The target was the rhodanese domain of ubiquitin carboxyl-terminal hydrolase 4 from Saccharomyces cerevisiae.

Target sequence: SQMEILLIDIRSRLEFNKSHIDTKNIICLEPISFKMSYSDHDLEKKSLITSPNSEIKMFQSRNLFKFIILYTDANEYNVKQQSVLLDILVNHSFEKPISDDFTKIFILESGFPGWLKSNYGSQV

Starting antibody Fv, numbered sequentially along each chain: VH: QVQLQQWGAGLLKPSETLSLTCAVYGGSFKNYVVSWIRQPPGKGLEWIGEIRQNGRVIYNPSLKSRVTMSVDTSKNQFSLKVSSVTAADTAVYFCARGDKKYYTYDVWGKGTTVTVSS VL: QSVLTQPPSASGTPGQRVSISCSGSSSNIELANVWWYQQLPGTAPKLLIFGDVKRPSGVPDRFSGSKSGTSASLAISGLRSEDEADYYCAAWDLILDAFVFGTGTKVTVL

Predicted starting complex, target first:
């Protein structure tokens, strides 16, 4: 498909580096790097500060993707932070308002463990 | 409390243009979409498309060539037009509002029955 | 073939558990979220489940959603006569760039 999908992996950088969904448009956003009071500006300036430049640029261009897919693992804290990130992206995005654009945000509810069980997990 | 009211002509001849309007009352007027969904008699639901308050549209690819949606933001009124109707366009047409967080069509109009005579 | 396929009917007696399947693909159910709608005769659809598993306020917890791979399921526990209705799954399809309803399931309470 020519449609553009951005994946956001909400696990530690360590776990991301060990293994993650293999696709060209993916970034890691660590669960400990953000909190409920953050805006999209805070994510860019505080949460991605140690991220590779390619991931920072991808996040900065998030409103140009048709779909953003969030995923994490079974860790209860990480699942909570996935909900926090969704809320920030939908309700606290003042620089790049996603909800006013064609971009839709979905959650891969089965997470990385569920992806690994699926035959589809190598084809994103 | 969000409420949707819908109206429009219910009886059409083949080749005419179906025109329906949906007004959104109450609730937040930011960051939502309005969708049109139809249901032929005795059949399932078919999504026609959705429109945002800024006028951006996404149409069902199978209907795209005949469908136009528009919005009058001053009145919170959303319009559906389906050109060149045939008997296959006979259906109950619903409008529905999609919320901003989960893109969920959670509030529906009561439906408008449209019959295209043979 | 339909993008989201459901059995045409399901039935149970009061108090029983009825499950309705919804078969899709990686471009919809697996990668995107699943909705479930109830439609009583002569009425507009009513939302039962969003975000695969979440219930809006006012929907009893005897309605539950689940998802595994490319399939989703709606379960109705403690079946009641007022649950006799048509039920539709739905999902956004990322390849079609369209919202798609399932084929529908008529639930009969015996």
């Amino acid at each position: 498909s020519q449609m553009e999908i951005l994946l956001i992996d909400i696990r530690s950088r360590l776990e991301f580096n060990k293994s993650h969904i293999d696709t060209k448009n993916i970034i890691c956003l660590e669960p400990i790097s953000f909190k409920m009071s953050y805006s999209d500006h805070d994510l860019e300036k505080k949460s991605l500060i140690t991220s590779p430049n390619s991931e920072i640029k991808m996040f900065q261009s998030r409103n140009l993707f048709k779909f953003i897919i969030l995923y994490t693992d079974a860790n209860e804290y990480n699942v909570k932070q996935q909900s926090v990130l969704l809320d920030i992206l939908v309700n606290h995005s003042f620089e790049k308002p996603i909800s006013d654009d064609f971009t839709k945000i979905f959650i891969l509810e089965s997470g990385f463990p569920g992806w690994l069980k699926s035959n589809y997990g190598s084809q994103v | 409390q969000v409420q949707l009211q819908q109206w429009g002509a219910g009886l059409l001849k083949p080749s005419e243009t179906l025109s329906l309007t949906c007004a959104v009352y109450g609730g937040s007027f930011k960051n939502y979409v309005v969708s049109w969904i139809r249901q032929p008699p005795g059949k399932g639901l078919e999504w026609i498309g959705e429109i945002r308050q800024n006028g951006r549209v996404i149409y069902n690819p199978s209907l795209k060539s005949r469908v136009t949606m528009s919005v009058d933001t001053s009145k919170n009124q959303f319009s559906l037009k389906v050109s060149s109707v045939t008997a296959a366009d006979t259906a109950v047409y619903f409008c529905a509002r999609g919320d901003k967080k989960y893109y969920t069509y959670d509030v529906w109009g009561k439906g408008t029955t449209v019959t295209v005579s043979s | 073939q339909s993008v989201l396929t459901q059995p045409p009917s399901a039935s149970g007696t009061p108090g029983q558990r009825v499950s309705i399947s919804c078969s899709g693909s990686s471009s919809n159910i697996e990668l995107a979220n699943v909705w479930w709608y109830q439609q009583l005769p002569g009425t507009a659809p009513k939302l039962l489940i969003f975000g695969d598993v979440k219930r809006p306020s006012g929907v009893p917890d005897r309605f539950s959603g689940s998802k595994s791979g490319t399939s989703a399921s709606l379960a109705i526990s403690g079946l009641r006569s007022e649950d006799e209705a048509d039920y539709y799954c739905a999902a956004w399809d990322l390849i079609l760039d369209a919202f798609v309803f399932g084929t529908g399931t008529k639930v009969t309470v015996l």

All structures and binding effects described here were predicted by computation, and none was measured.

The first mutant, VH Tyr103His in CDR-H3, was expected to reduce affinity relative to the starting design. The tyrosine had rested against Lys104 and Ile105 on a target strand, and with histidine the complex could not be modelled reliably. The smaller, more polar ring may have covered this strand less well. The starting design remained the current lead.

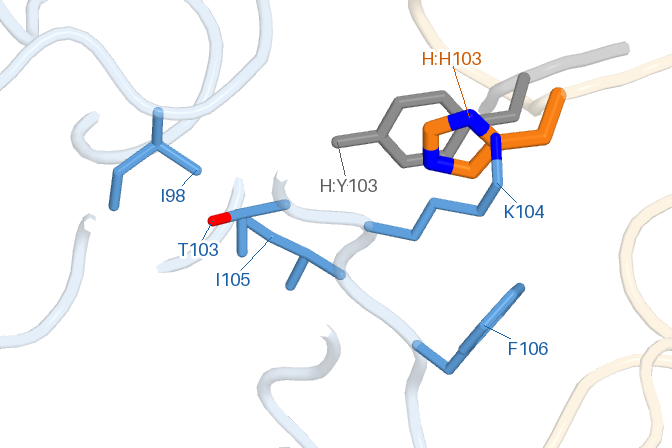
VH Tyr103His near target Lys104, Ile105 and Phe106, with the old side chain in gray, the new one in orange and target residues in blue. These views use one predicted model apiece and draw its polar contacts as dashes; the description keeps to bonds found in a majority of the models.

With VH Arg52Ile in CDR-H2, the antibody was less likely to bind, by the model. The arginine had touched target Asp101 while lying close to the like charge of target Lys104. Isoleucine removed that possible repulsion but gave no dependable pose, suggesting that a long polar side chain beside the aspartate was worth more than the relief. Arginine was retained.

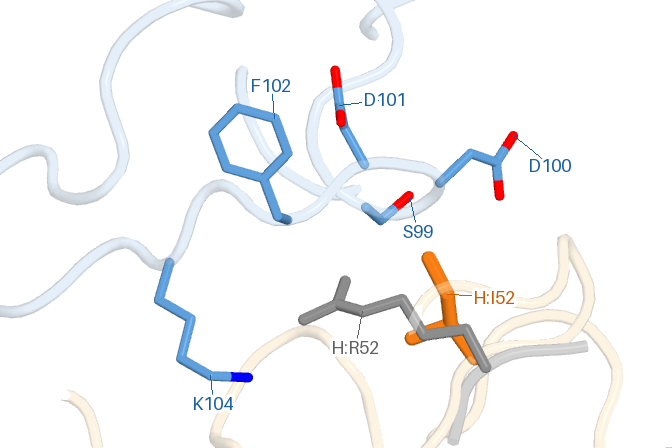
VH Arg52Ile, overlaid on the earlier pose, with target Asp101, Phe102 and Lys104.

VH Arg56Val, in the same loop, was expected to reduce affinity sharply and was discarded. The arginine had lain against Phe102 in a target loop, whereas the mutant's placement was uncertain. Arginine can spread its aliphatic stem and flat guanidinium group over an aromatic ring, and valine probably lacked the reach to do the same.

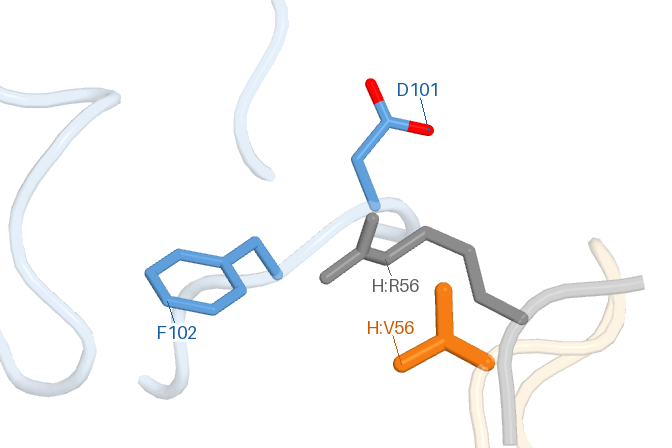
VH Arg56Val beside target Asp101 and Phe102.

The CDR-H3 mutant VH Tyr103Thr was less likely to bind than the current lead, by the model. No trustworthy complex emerged to show what replaced the tyrosine's packing against target Lys104 and Ile105. Taken with the histidine result, this suggested that the position needed the larger aromatic surface of tyrosine, which was kept.

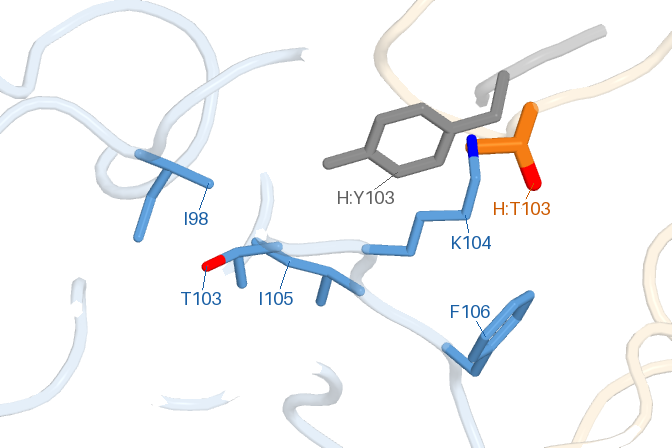
VH Tyr103Thr with target Lys104, Ile105 and Phe106.

At the neighbouring position, VH Tyr102Met was expected to reduce affinity greatly. The tyrosine had only grazed Leu86 on a target helix, yet the mutant could not be placed with confidence and was dropped. So slight a contact did not explain the loss, although the ring may have helped to shape CDR-H3.

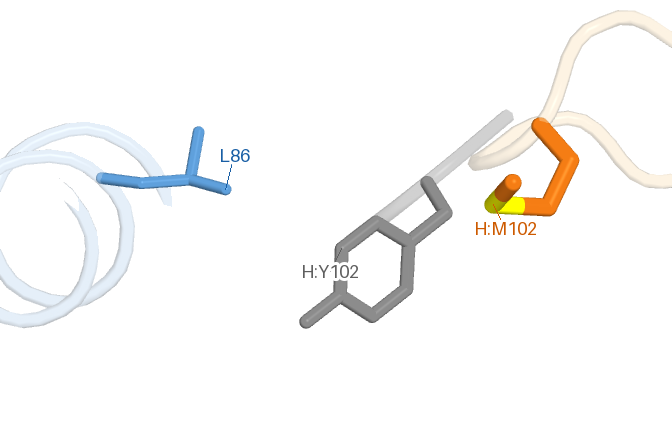
VH Tyr102Met next to target Leu86.

In CDR-L3, VL Trp92Glu made the antibody far less likely to bind, by the model. The tryptophan had packed against target Phe67, Lys104 and Phe106, and the glutamate mutant had no well-defined binding mode. Although glutamate could in principle pair with the lysine, it probably could not replace a broad indole ring against the phenylalanines. The current lead was unchanged.

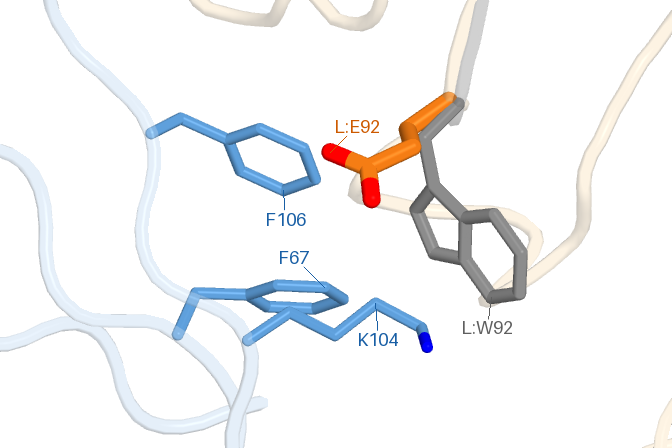
VL Trp92Glu, overlaid on the earlier pose, with target Phe67, Lys104 and Phe106.

VH Val33Tyr in CDR-H1 was expected to enhance affinity greatly. Neither valine nor tyrosine made a persistent contact with the target, so direct contacts did not explain the gain. Elsewhere, VH Lys100 acquired a salt bridge to target Asp100, and VH Tyr103 shifted its packing from target Ile105 to Phe106. The larger side chain may have acted indirectly by adjusting the position of CDR-H3. This mutant became the current lead, and VH Tyr33 was carried forward.

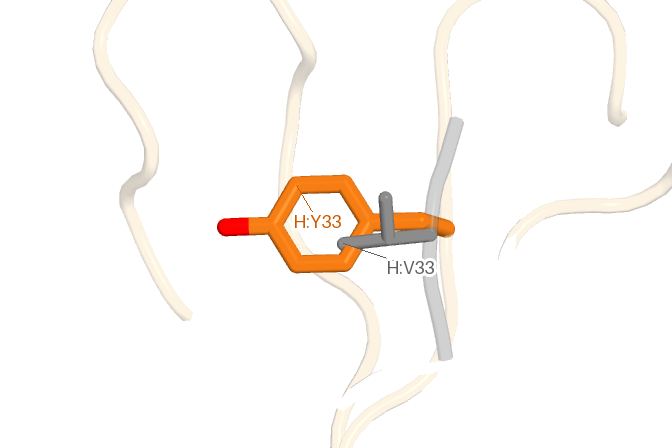
VH Val33Tyr, with no target residue close enough to be drawn.

On that background, VL Asp97Leu in CDR-L3 was expected to reduce affinity substantially. The aspartate had formed a salt bridge with target Lys66, while leucine instead leaned on target Glu4, Ile5 and Phe67. In CDR-L1, VL Glu30 lost its hydrogen bond to target Asn119, and VL Leu31 lost contact with target Ile69. The new packing apparently did not make up for the charge pair and these more distant losses, and the mutation was not kept.

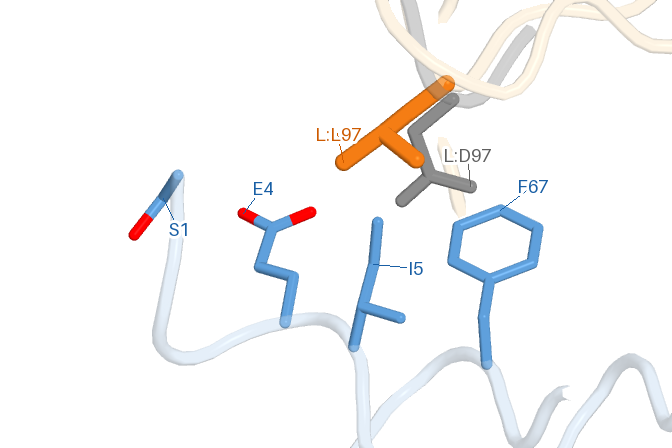
VL Asp97Leu, with the earlier binder overlaid on the new pose, near target Glu4, Ile5 and Phe67.

By the model, the CDR-L1 mutant VL Asn33Asp was far less likely to bind. The asparagine had packed against target Phe106 and formed a hydrogen bond with the backbone of target Ile107, while aspartate yielded no reliable structure of the complex. Aspartate is nearly the same size but lacks the amide's hydrogen-bond donor, and it would also bring negative charge toward target Glu109. Either difference could have contributed. Asparagine stayed in place.

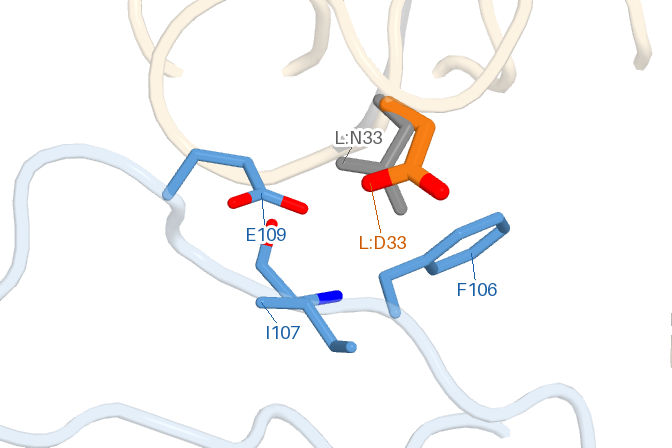
VL Asn33Asp, overlaid on the earlier pose, with target Phe106, Ile107 and Glu109.

VL Trp92Asn in CDR-L3 was expected to reduce affinity markedly and was set aside. It removed the indole that had covered target Phe67, Lys104 and Phe106, and left the pose unresolved. Because neutral asparagine fared poorly just as glutamate had, the loss of the large aromatic surface was a likelier cause than charge alone.

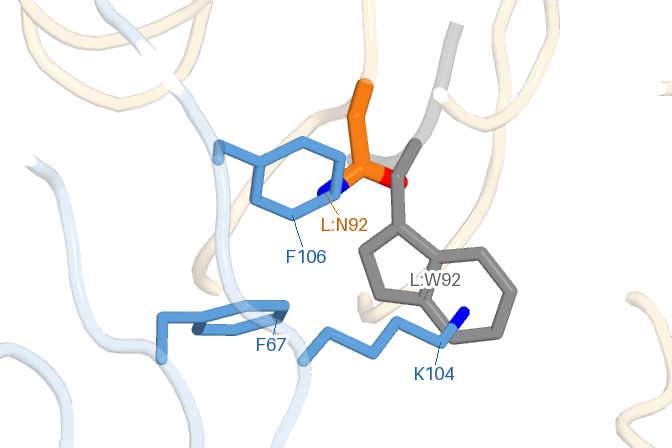
VL Trp92Asn with target Phe67, Lys104 and Phe106.

VH Lys100Leu in CDR-H3 left predicted affinity essentially unchanged. The lysine's salt bridge to target Asp100 gave way to leucine packing against target Ser99. VH Arg52 gained a hydrogen bond to the backbone of target Asp101, and VH Ile58 met target Phe102. Meanwhile, VH Arg56 lost its packing and salt bridge with target Asp101, and VL Glu30 lost its hydrogen bond to target Asn119. These exchanges appeared to cancel, implying that the bridge to target Asp100 was dispensable. The current lead kept its lysine.

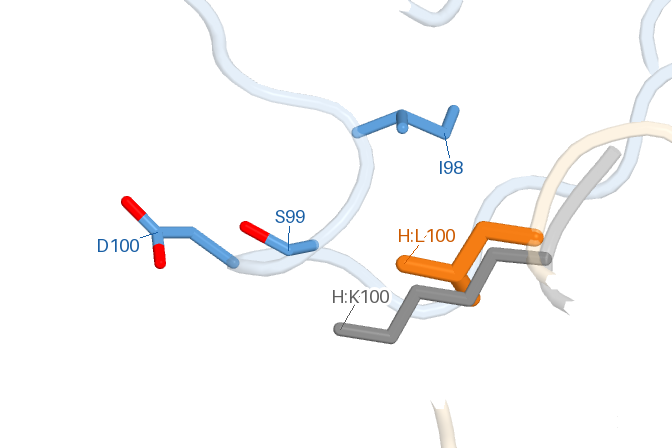
VH Lys100Leu near target Ile98, Ser99 and Asp100.

With VL Asp52Asn in CDR-L2, the antibody was far more likely to bind, by the model. The aspartate had sat against target Glu109, placing acidic groups together. Asparagine formed hydrogen bonds with that glutamate and with the backbone of target Ile107, so the gain plausibly came from replacing a repelled carboxylate with a neutral donor of similar size.

The contacts with the target's acidic loop also rearranged. VH Arg52 took over the packing and salt bridge with target Asp101 from VH Arg56, which now hydrogen-bonded to that residue's backbone, and VH Lys100 lost its bridge to target Asp100. This mutant, carrying both VH Tyr33 and VL Asn52, became the current lead.

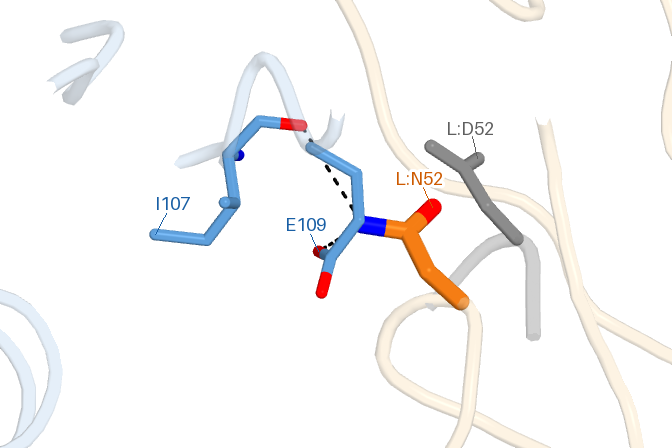
VL Asp52Asn beside target Ile107 and Glu109.

The adjacent mutation VL Gly51Arg was expected to reduce affinity sharply. Glycine had scarcely reached target Glu109, whereas arginine formed a salt bridge with it and lay against target Ile107. VH Lys101 also gained a bridge to target Asp87, and VL Ser26 met target Tyr120. At target Asp101, VH Arg52 lost its packing and salt bridge, while VH Arg56 traded its backbone hydrogen bond for a bridge. The contacts did not clearly account for so large a loss, but bulk in place of glycine may have shifted the antibody unfavorably. Glycine was retained.

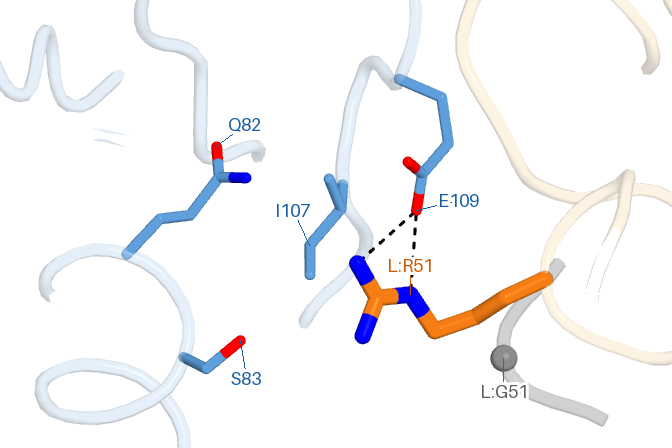
VL Gly51Arg with target Gln82, Ser83, Ile107 and Glu109.

VH Asn54Arg in CDR-H2 left the antibody much less likely to bind, by the model. In the current lead the asparagine had only brushed target Asp101, and arginine packed against it and formed a salt bridge. VH Lys100 switched its own bridge from target Asp101 to Asp100, and VH Tyr103 gained packing against target Ile105. However, VH Tyr102 came away from target Val90, and VL Leu31 from target Trp115. The added arginine may have competed for an aspartate that already had partners, at the expense of nonpolar packing elsewhere. It was not adopted.

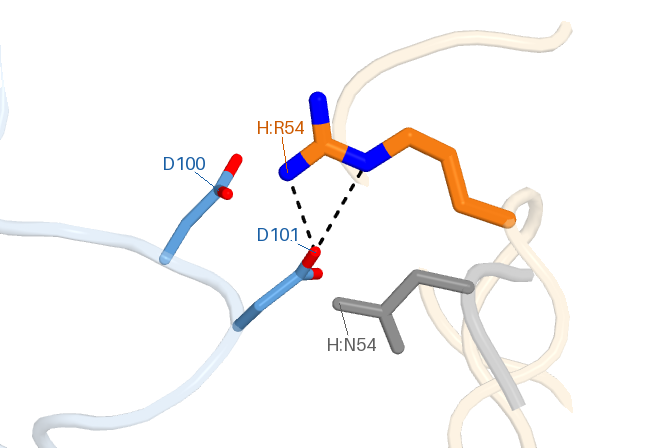
VH Asn54Arg near target Asp100 and Asp101.

The best design overall combined VH Val33Tyr with VL Asp52Asn. Together, the mutations were expected to enhance affinity greatly over the starting design, and the interface was modelled with confidence.

Final design: VH: QVQLQQWGAGLLKPSETLSLTCAVYGGSFKNYYVSWIRQPPGKGLEWIGEIRQNGRVIYNPSLKSRVTMSVDTSKNQFSLKVSSVTAADTAVYFCARGDKKYYTYDVWGKGTTVTVSS VL: QSVLTQPPSASGTPGQRVSISCSGSSSNIELANVWWYQQLPGTAPKLLIFGNVKRPSGVPDRFSGSKSGTSASLAISGLRSEDEADYYCAAWDLILDAFVFGTGTKVTVL

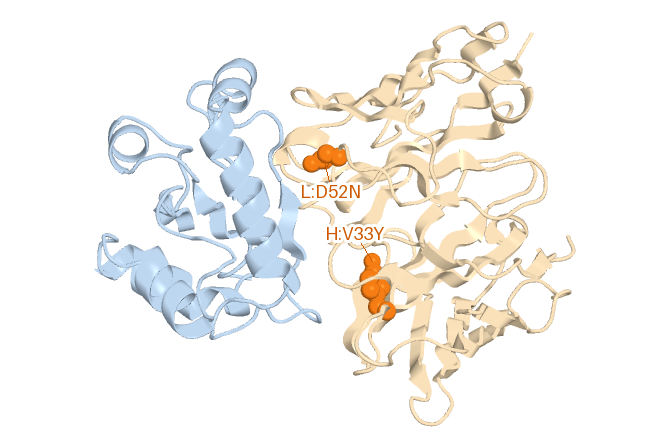
The final complex, with the target in pale blue, the binder in pale orange and the side chains from VH Val33Tyr and VL Asp52Asn as orange spheres.

The predictions favored a binder that covered the target's strand surface around Phe67, Lys104 and Phe106 with large aromatic side chains, namely VL Trp92 and VH Tyr103. VL Leu31, Ala32 and Leu94 added nonpolar packing but were not varied. Beside target Ile107 and Glu109, neutral amides at VL 33 and VL 52 were preferred to aspartates. Complementary charges surrounded this patch, with VL Asp97 at target Lys66, the untested VH Glu50 at target Lys104, and VH Arg52 and Arg56 along target Asp101 and Phe102. Tyrosines at VH 33 and VH 102 were also favored, perhaps for loop support, while VH 100 tolerated leucine.

The predictions disfavored replacing the aromatic residues with smaller or more polar ones, swapping the CDR-H2 arginines or VL Asp97 for aliphatic residues, and adding arginine at VL 51 or VH 54, where a new salt bridge came with lost contacts elsewhere and much weaker predicted binding.